# Fitting a minibinder to a Curtobacterium sigma factor

A protein surface that mixes greasy and polar side chains poses a double problem: a binder must cover the hydrocarbon closely without leaving the neighbouring polar groups short of partners. Here that surface belongs to a sigma-70 family RNA polymerase sigma factor from Curtobacterium, and it is built from helices and an adjoining loop.

Target sequence: MHHTHSDDQLASIAFTTAYRQHSVGLRRFVGAIILDRYMAEDVVHETYLELWRHPERFDPTRADLQSWLRTIAHRRAVDRIRSTQSARDRDVRVGTRDHHDVDRSSDQWDAVFGRPELRAALATLTTKQRDAVVLRYLGEHSTPEVAEHLGVSVGTAKTRVRDGLLALRVQLHEPSSVA

The starting design is a 68-residue minibinder: MSSEEMYRYFRKLVRELWEDLTEEQRELLREIARDWPRMSRRTKAWVIIALTALLREARPRRRRRRGR

Computed backbone of the complex, before any changes:
């Protein structure tokens, strides 16, 4: 017969519970970095796979689970963006797909962010500004922690957060220049 | 985390949750405590993650800056 049914059951329950508790916030966090919803969902799933495979890497005395998951997700998001740009640099451009047919997934992502207009405003930021703002406010990191994540000085991190917030304020106050 | 740090943290989580647990949950935690030395590091990690999740639901995070 088999020996560890309770261990497998415990792992499944713990993982499922953590997934339910954190997936909305994690999708919001990743979606602010990666604007392609399918790529963002892949990053979220890869982040949870790392938790499943290596739960012992989580140290609750150093960070809560939310912060730890967001650190992994940010790293994976950056890697995905870099990988996508390398592929684009080699290949001829094919049409953009950042508005893929996502009726059902789009509704959940929009509800997670709360406002499509905020997501659109975040999309107008430079990648550096968006990363800093997202880490600071959605990731709930201190400015020194943002600096560490981005590999920049604390002063640079402060400037990026400030400039990103100012750009967001302008976008949210300016009438759309759209048709 | 060392195995000893994991056990201390497990005990801390149990203490913080105790009054919010059902009798069935308390019995499960006593069973886990008795089995702890035989549990793998991976299983110990899942116990800690599960209890962290329960504590999050029982005690929603509040802003920490209350002033003194």
């Amino acid at each position: 017969m088999h020996h560890t049914h309770s261990d497998d059951q415990l792992a499944s329950i713990a993982f499922t519970t953590a997934y339910r508790q954190h997936s909305v916030g994690l999708r919001r966090f990743v979606g602010a970095i990666i604007l392609d919803r399918y790529m963002a969902e892949d990053v979220v799933h890869e982040t949870y796979l790392e938790l499943w495979r290596h739960p012992e890497r989580f140290d609750p005395t150093r960070a809560d689970l939310q912060s730890w998951l967001r650190t992994i997700a940010h790293r994976r998001a950056v890697d995905r963006i870099r990988s996508t740009q390398s592929a684009r640099d080699r290949d001829v451009r094919v049409g953009t797909r950042d508005h893929h047919d996502v009726d059902r997934s789009s509704d959940q992502w929009d509800a997670v962010f709360g406002r499509p207009e905020l997501r659109a405003a975040l999309a107008t930021l430079t990648t550096k500004q968006r990363d800093a703002v997202v880490l600071r406010y959605l990731g709930e990191h201190s400015t020194p922690e943002v600096a560490e994540h981005l590999g920049v000085s604390v002063g640079t991190a402060k400037t990026r957060v400030r400039d990103g917030l100012l750009a967001l304020r302008v976008q949210l106050h300016e009438p759309s220049s759209v048709a | 985390m060392s195995s000893e740090e994991m056990y201390r943290y497990f005990r801390k989580l149990v203490r913080e949750l105790w009054e919010d647990l059902t009798e069935e949950q308390r019995e499960l935690l006593r069973e886990i405590a008795r089995d702890w030395p035989r549990m793998s590091r991976r299983t110990k990690a899942w116990v800690i993650i599960a209890l962290t999740a329960l504590l999050r639901e029982a005690r929603p995070r509040r802003r920490r800056r209350r002033g003194r």

The binder's third helix makes most of the contacts. Its W46 lies against target A11, A14, F15, L51, W52 and P55, with R42 hydrogen bonding to the target backbone on one side and R56 and E57 reaching polar residues on the other. Outside this helix, binder M1 and Y9 meet the target loop around P60.

All structures and binding outcomes here come from computation, and none has been measured. Each step mutates the working design, meaning the best one so far, and is compared with it.

## Step 1: R56Q

R56Q makes the binder a roughly equivalent predicted partner for the target. In helix 3, arginine rests against target Q21 and H22 and hydrogen bonds to Q66. The shorter, neutral glutamine loses that bond and only grazes the other two, which suggests that these contacts contribute little. The working design keeps R56.

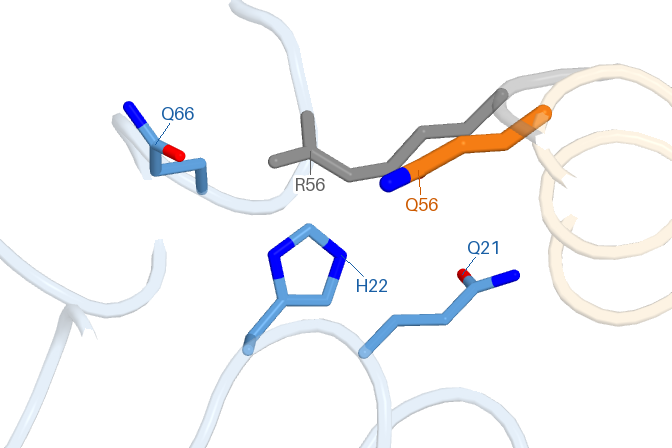
R56Q near target Q21, H22 and Q66, with the old side chain in gray, the new one in orange and target residues in blue. Only one of the repeated predictions is pictured each time, with dashes for its possible hydrogen bonds; the text counts only contacts that most of the models share.

## Step 2: E31Q and R64A

Once E31Q and R64A are in the sequence, predicted affinity is higher. They remove a negative charge from helix 2 and a positive one from helix 4, but neither position holds a lasting contact with the target before or after. Binder M1 does gain a contact with target T61. The effect may be indirect and cannot be assigned to either mutation. Both enter the working design.

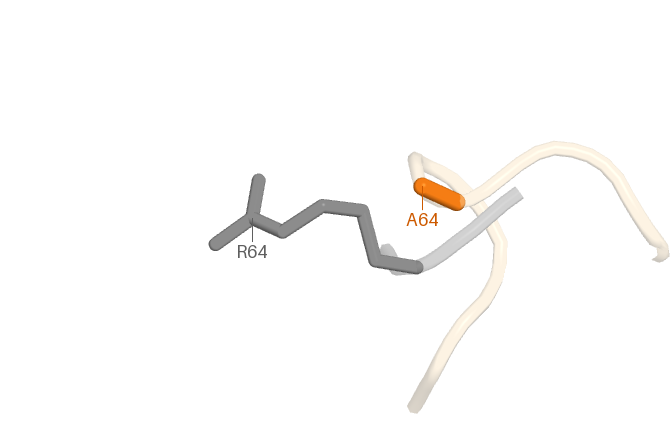
R64A, with the old binder laid onto the new pose and no target residue near enough to draw.

## Step 3: R56K and E57P

The modelled effect of R56K with E57P is negative. Binder R56 had leaned on target Q21 and H22, and E57 had brushed T17 and Q21; the variant cannot be placed reliably. Lysine preserves the charge, whereas proline removes a backbone hydrogen bond donor and may distort helix 3. Proline is the likelier cause, though the pair is not separated. Neither is kept.

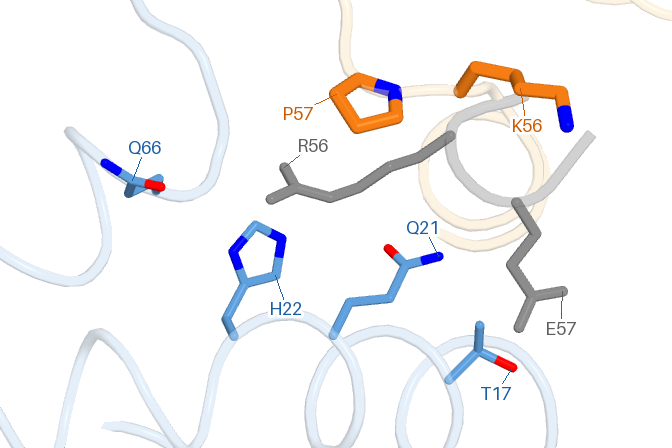
R56K and E57P laid onto the earlier pose, near target T17, Q21, H22 and Q66.

## Step 4: I49F

The thing to know about I49F is that it greatly weakens the predicted interaction. Isoleucine in helix 3 fits against target P55 and F58, and with phenylalanine no convincing complex emerges. Both are hydrophobic, so the difficulty is probably the size and shape of the rigid ring. I49 stays.

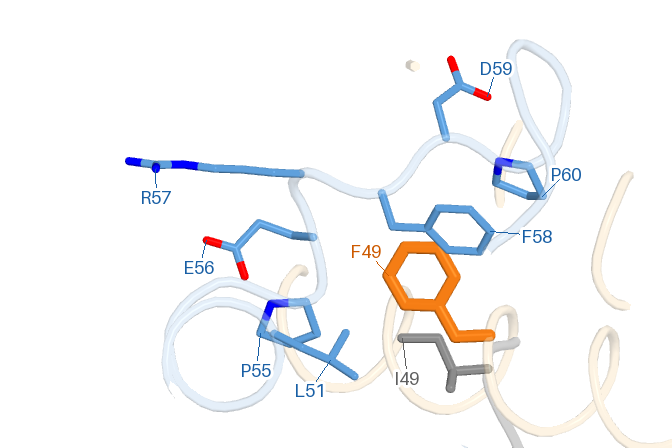
I49F laid onto the earlier pose, near target L51, P55, F58 and P60.

## Step 5: R41M and A53S

For R41M with A53S, the computed verdict is detrimental. Position 41 only skims target E56 with either side chain. Serine at 53, like alanine, touches target T17 and bonds to Q21 through its backbone, while binder R56 loses its packing against Q21. Removing a positive charge near E56 or adding an unpartnered hydroxyl could each cost something, but the contacts do not decide between them. Both mutations are dropped.

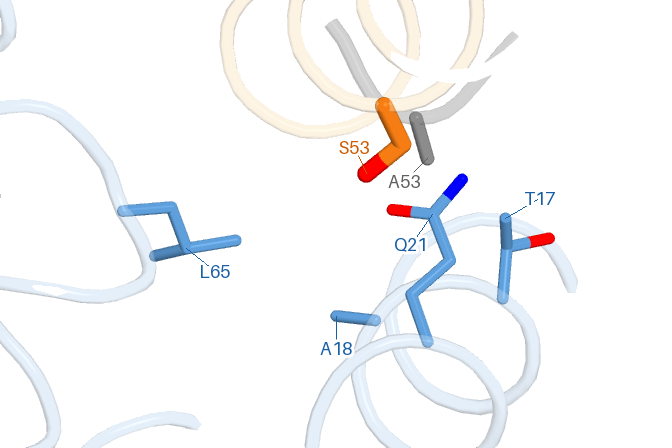
A53S among target T17, A18, Q21 and L65.

## Step 6: A45M

In silico, A45M should lower affinity for the target. The alanine methyl sits directly against target P55 and E56, and the methionine variant has no dependable binding geometry. Helix 3 may approach too closely here to admit a long side chain. A45 remains.

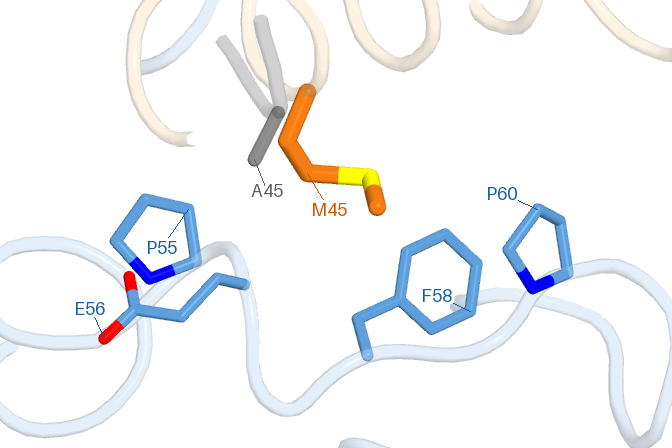
A45M beside target P55, E56, F58 and P60.

## Step 7: V47Y

Relative to the working design, V47Y gives a much better predicted binder. Tyrosine contacts target L10, as valine does, while binder T43 loses touch with target D7 and binder A50 with target A14. The ring might cover the leucine more fully, but the contacts do not account for so large a gain. Y47 is carried forward.

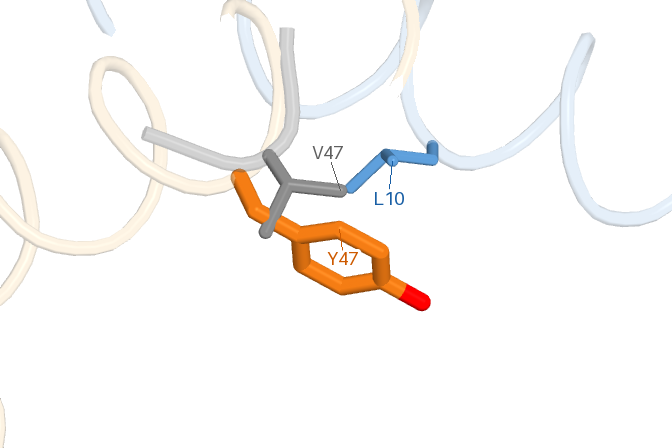
V47Y next to target L10.

## Step 8: Y47F

With Y47F in place, expected affinity is far lower. Only a hydroxyl is removed from the ring that lies on target L10, yet the binder no longer settles into a trustworthy pose. Ring coverage alone therefore seems insufficient to explain the previous step. Tyrosine shows no hydrogen bond to the target, so the hydroxyl's role is unexplained. The working design retains Y47.

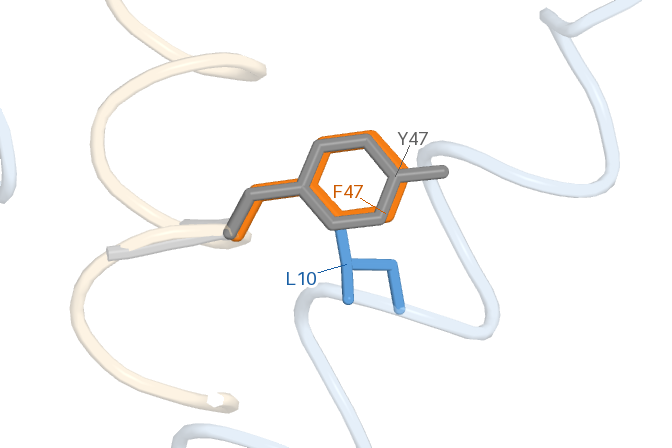
Y47F next to target L10.

## Step 9: A45K

The effect of A45K on predicted binding is strongly negative. Lysine could in principle pair with target E56, but the alanine's contacts with that residue and P55 give way to an uncertain placement of the binder. Together with A45M, this suggests that space matters more here than charge. Alanine is kept.

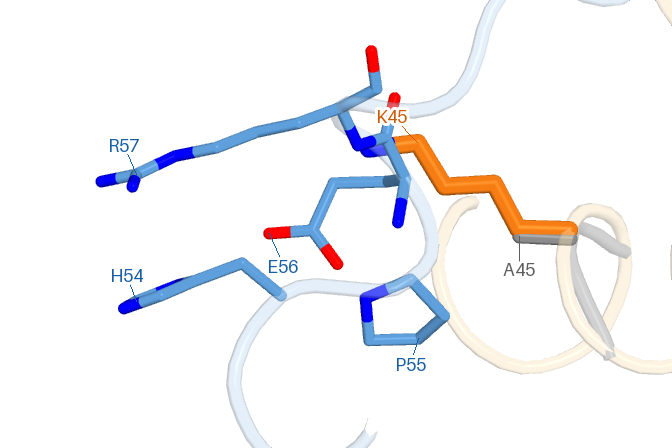
A45K laid onto the earlier pose, near target H54, P55, E56 and R57.

## Step 10: A53I

A53I turns out to weaken the modelled interaction sharply. Isoleucine gains packing against target T17 and A18, but the backbone hydrogen bond from position 53 to target Q21 disappears. Its branched bulk may hold the helix away from that partner, so added hydrophobic contact need not be a net gain. The mutation is set aside.

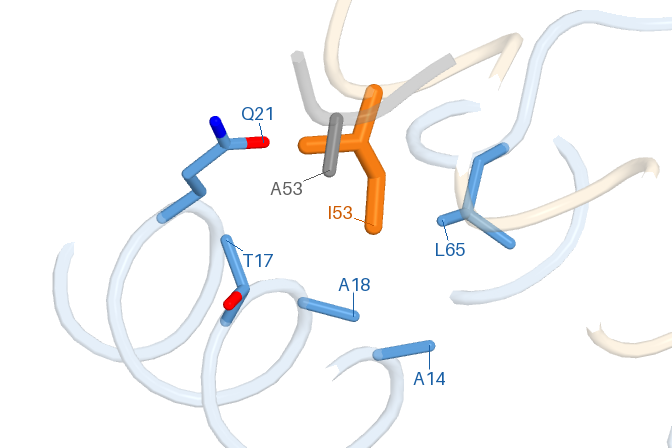
A53I among target A14, T17, A18, Q21 and L65.

## Step 11: R42D

The prediction for R42D comes back highly detrimental. Arginine hydrogen bonds to the backbone of target W52 and R53 and lies along P55. Aspartate keeps only the P55 contact and brings a negative charge close to target E56. The pose shifts, and binder A50 regains target A14. Lost bonds and repulsion probably both contribute. R42 stays.

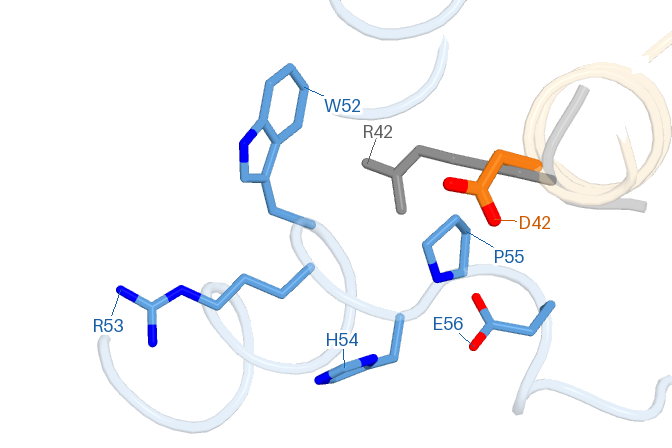
R42D near target W52, R53, P55 and E56.

## Step 12: T52I

By computation, T52I should raise affinity. Threonine at this helix 3 position has no persistent target contact, whereas isoleucine reaches target F58 and P60. Binder E57 also gains a hydrogen bond to target Q21. Exchanging a hydroxyl for a larger hydrocarbon group plausibly suits the nonpolar rings of this loop. I52 joins the working design.

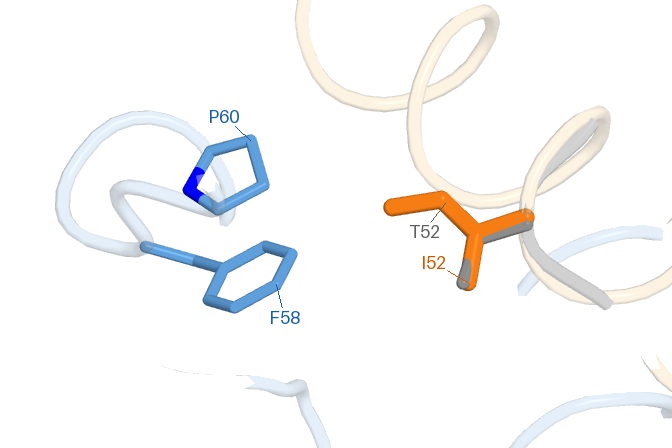
T52I against target F58 and P60.

## Step 13: R42M

Compared with the working design, R42M makes a far poorer predicted binder. Methionine preserves the packing on target P55 but cannot replace arginine's hydrogen bonds to the W52 and R53 backbone. Since it is uncharged, repulsion is evidently not needed for a large loss here, and arginine's charged, bond-donating tip seems to be what counts. R42 is retained.

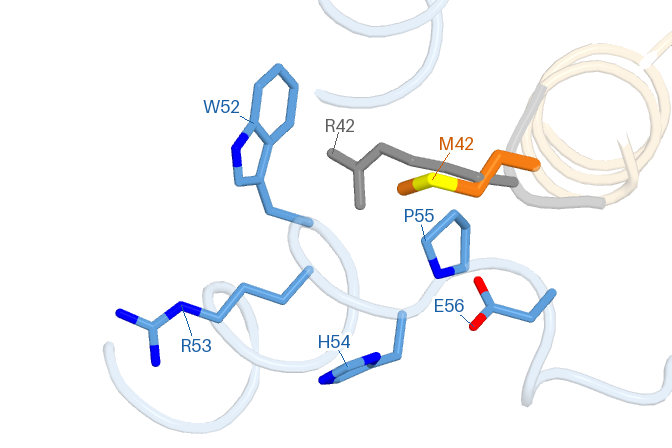
R42M near target W52, R53, P55 and E56.

## Step 14: A53P

Once A53P is introduced, predicted affinity falls steeply. Proline touches target T17 and Q21 but loses alanine's backbone bond to Q21. Binder R56 gains a bond to Q21, while binder E57 loses its own and binder R42 loses its bond to the target R53 backbone. Changes this far apart suggest that proline disturbs how the whole helix sits. It is not adopted.

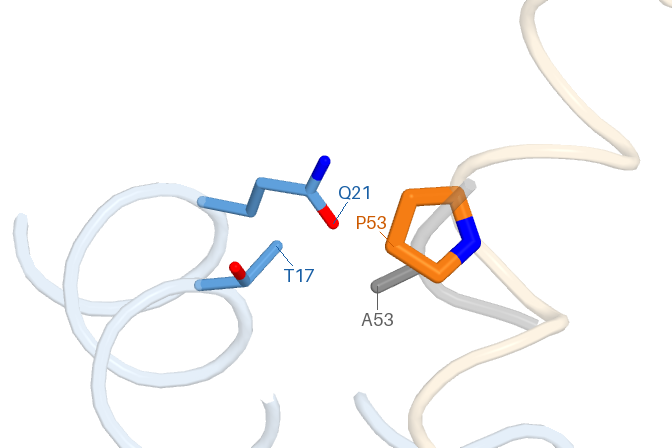
A53P beside target T17 and Q21.

## Step 15: M1R and I49W

Together, M1R and I49W have a strongly negative effect on computed binding. Binder M1 had rested on target D59, P60 and T61, and I49 on P55 and F58; the variant yields no credible pose. An oversized ring at 49 would agree with the I49F result, but the arginine may share responsibility. Both are discarded.

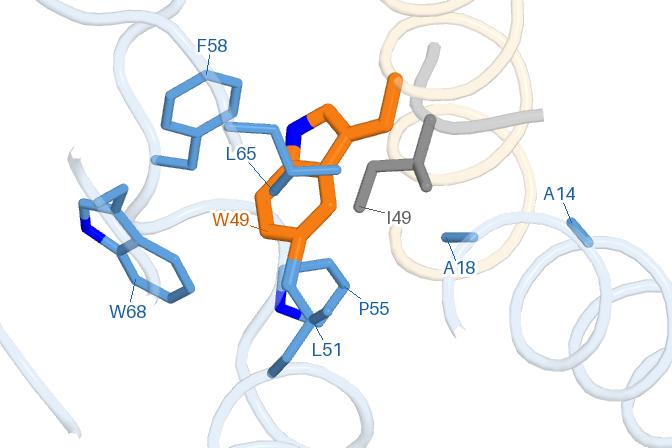
I49W among target A14, A18, L51, P55, F58, L65 and W68.

## Step 16: L28K, Y47V and A53N

The combination of L28K, Y47V and A53N strengthens the predicted interaction. Position 28, in helix 2, stays out of steady contact, and the restored valine at 47 has only a glancing contact with target L10. Asparagine at 53 keeps the T17 packing and the backbone bond to target Q21, and adds packing on Q21 and a hydrogen bond to the target A14 backbone.

Its amide thus finds a partner that serine, isoleucine and proline do not. That is a plausible source of the gain, but no variant isolates it. Tyrosine at 47 is dispensable in this combination. All three mutations pass into the working design.

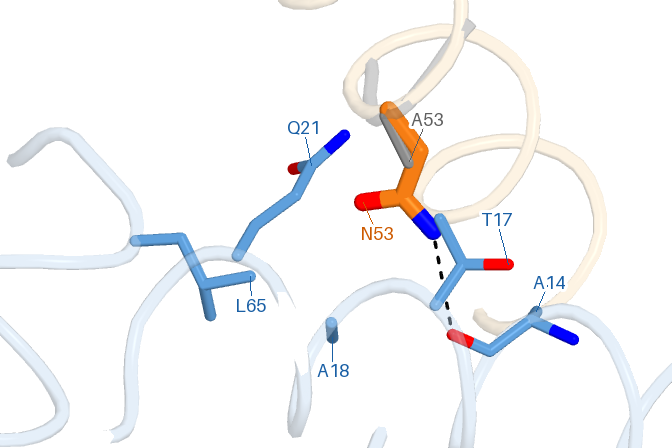
A53N among target A14, T17, A18, Q21 and L65.

## Step 17: R42E

R42E is judged very detrimental to modelled binding. Arginine bonds to the target W52 backbone and contacts P55, while the glutamate variant finds no well-defined position. Like aspartate, glutamate cannot donate that bond and would probably be repelled by target E56. The working design is unchanged.

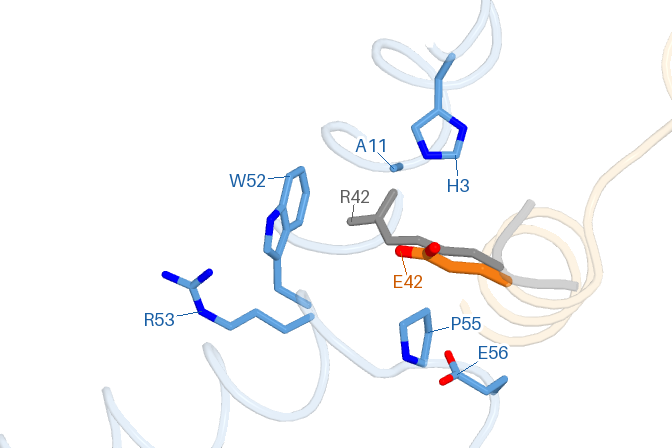
R42E near target W52, R53, P55 and E56.

## The resulting design

The best design overall comes from step 16: MSSEEMYRYFRKLVRELWEDLTEEQREKLRQIARDWPRMSRRTKAWVIIALINLLREARPRRRARRGR

It differs from the start by L28K, E31Q, T52I, A53N and R64A. It is predicted to bind far better, and its interface is modelled with confidence.

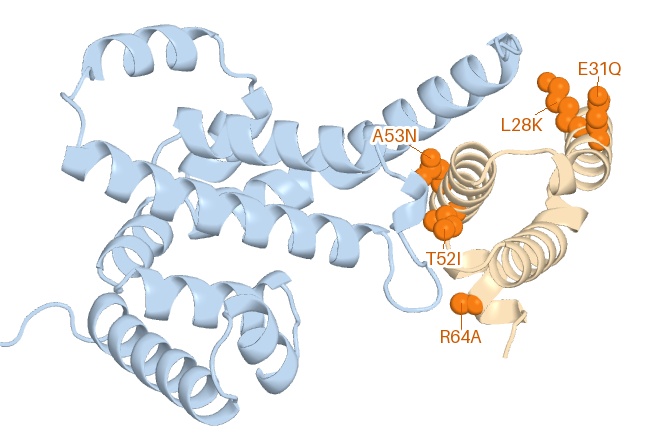
The final complex, with the target in pale blue, the binder in pale orange and side chains that differ from the start as orange spheres.

## What this target wants from a binder

The predictions favor a helix with closely fitted nonpolar residues in the middle and hydrogen bonding groups on either side. Binder W46 occupies the central hydrophobic patch, although it is never varied. Position 45 favors a small alanine against target P55 and E56, and positions 49 and 52 suit isoleucine against target F58. Binder M1, Y9 and T43 add peripheral contacts.

On one side, position 42 favors arginine, bonded to the target W52 backbone. On the other, the best design has asparagine at 53, linking target A14 and Q21, and E57, which forms a salt bridge with target R20 and a hydrogen bond with Q21. Position 56 tolerates glutamine. Position 47 depends on context: tyrosine gives a large predicted gain and phenylalanine loses heavily against it, yet the best design carries valine.

The predictions disfavor acids or methionine at 42, long side chains at 45, aromatic rings at 49, isoleucine at 53, and proline in this stretch of the binding helix.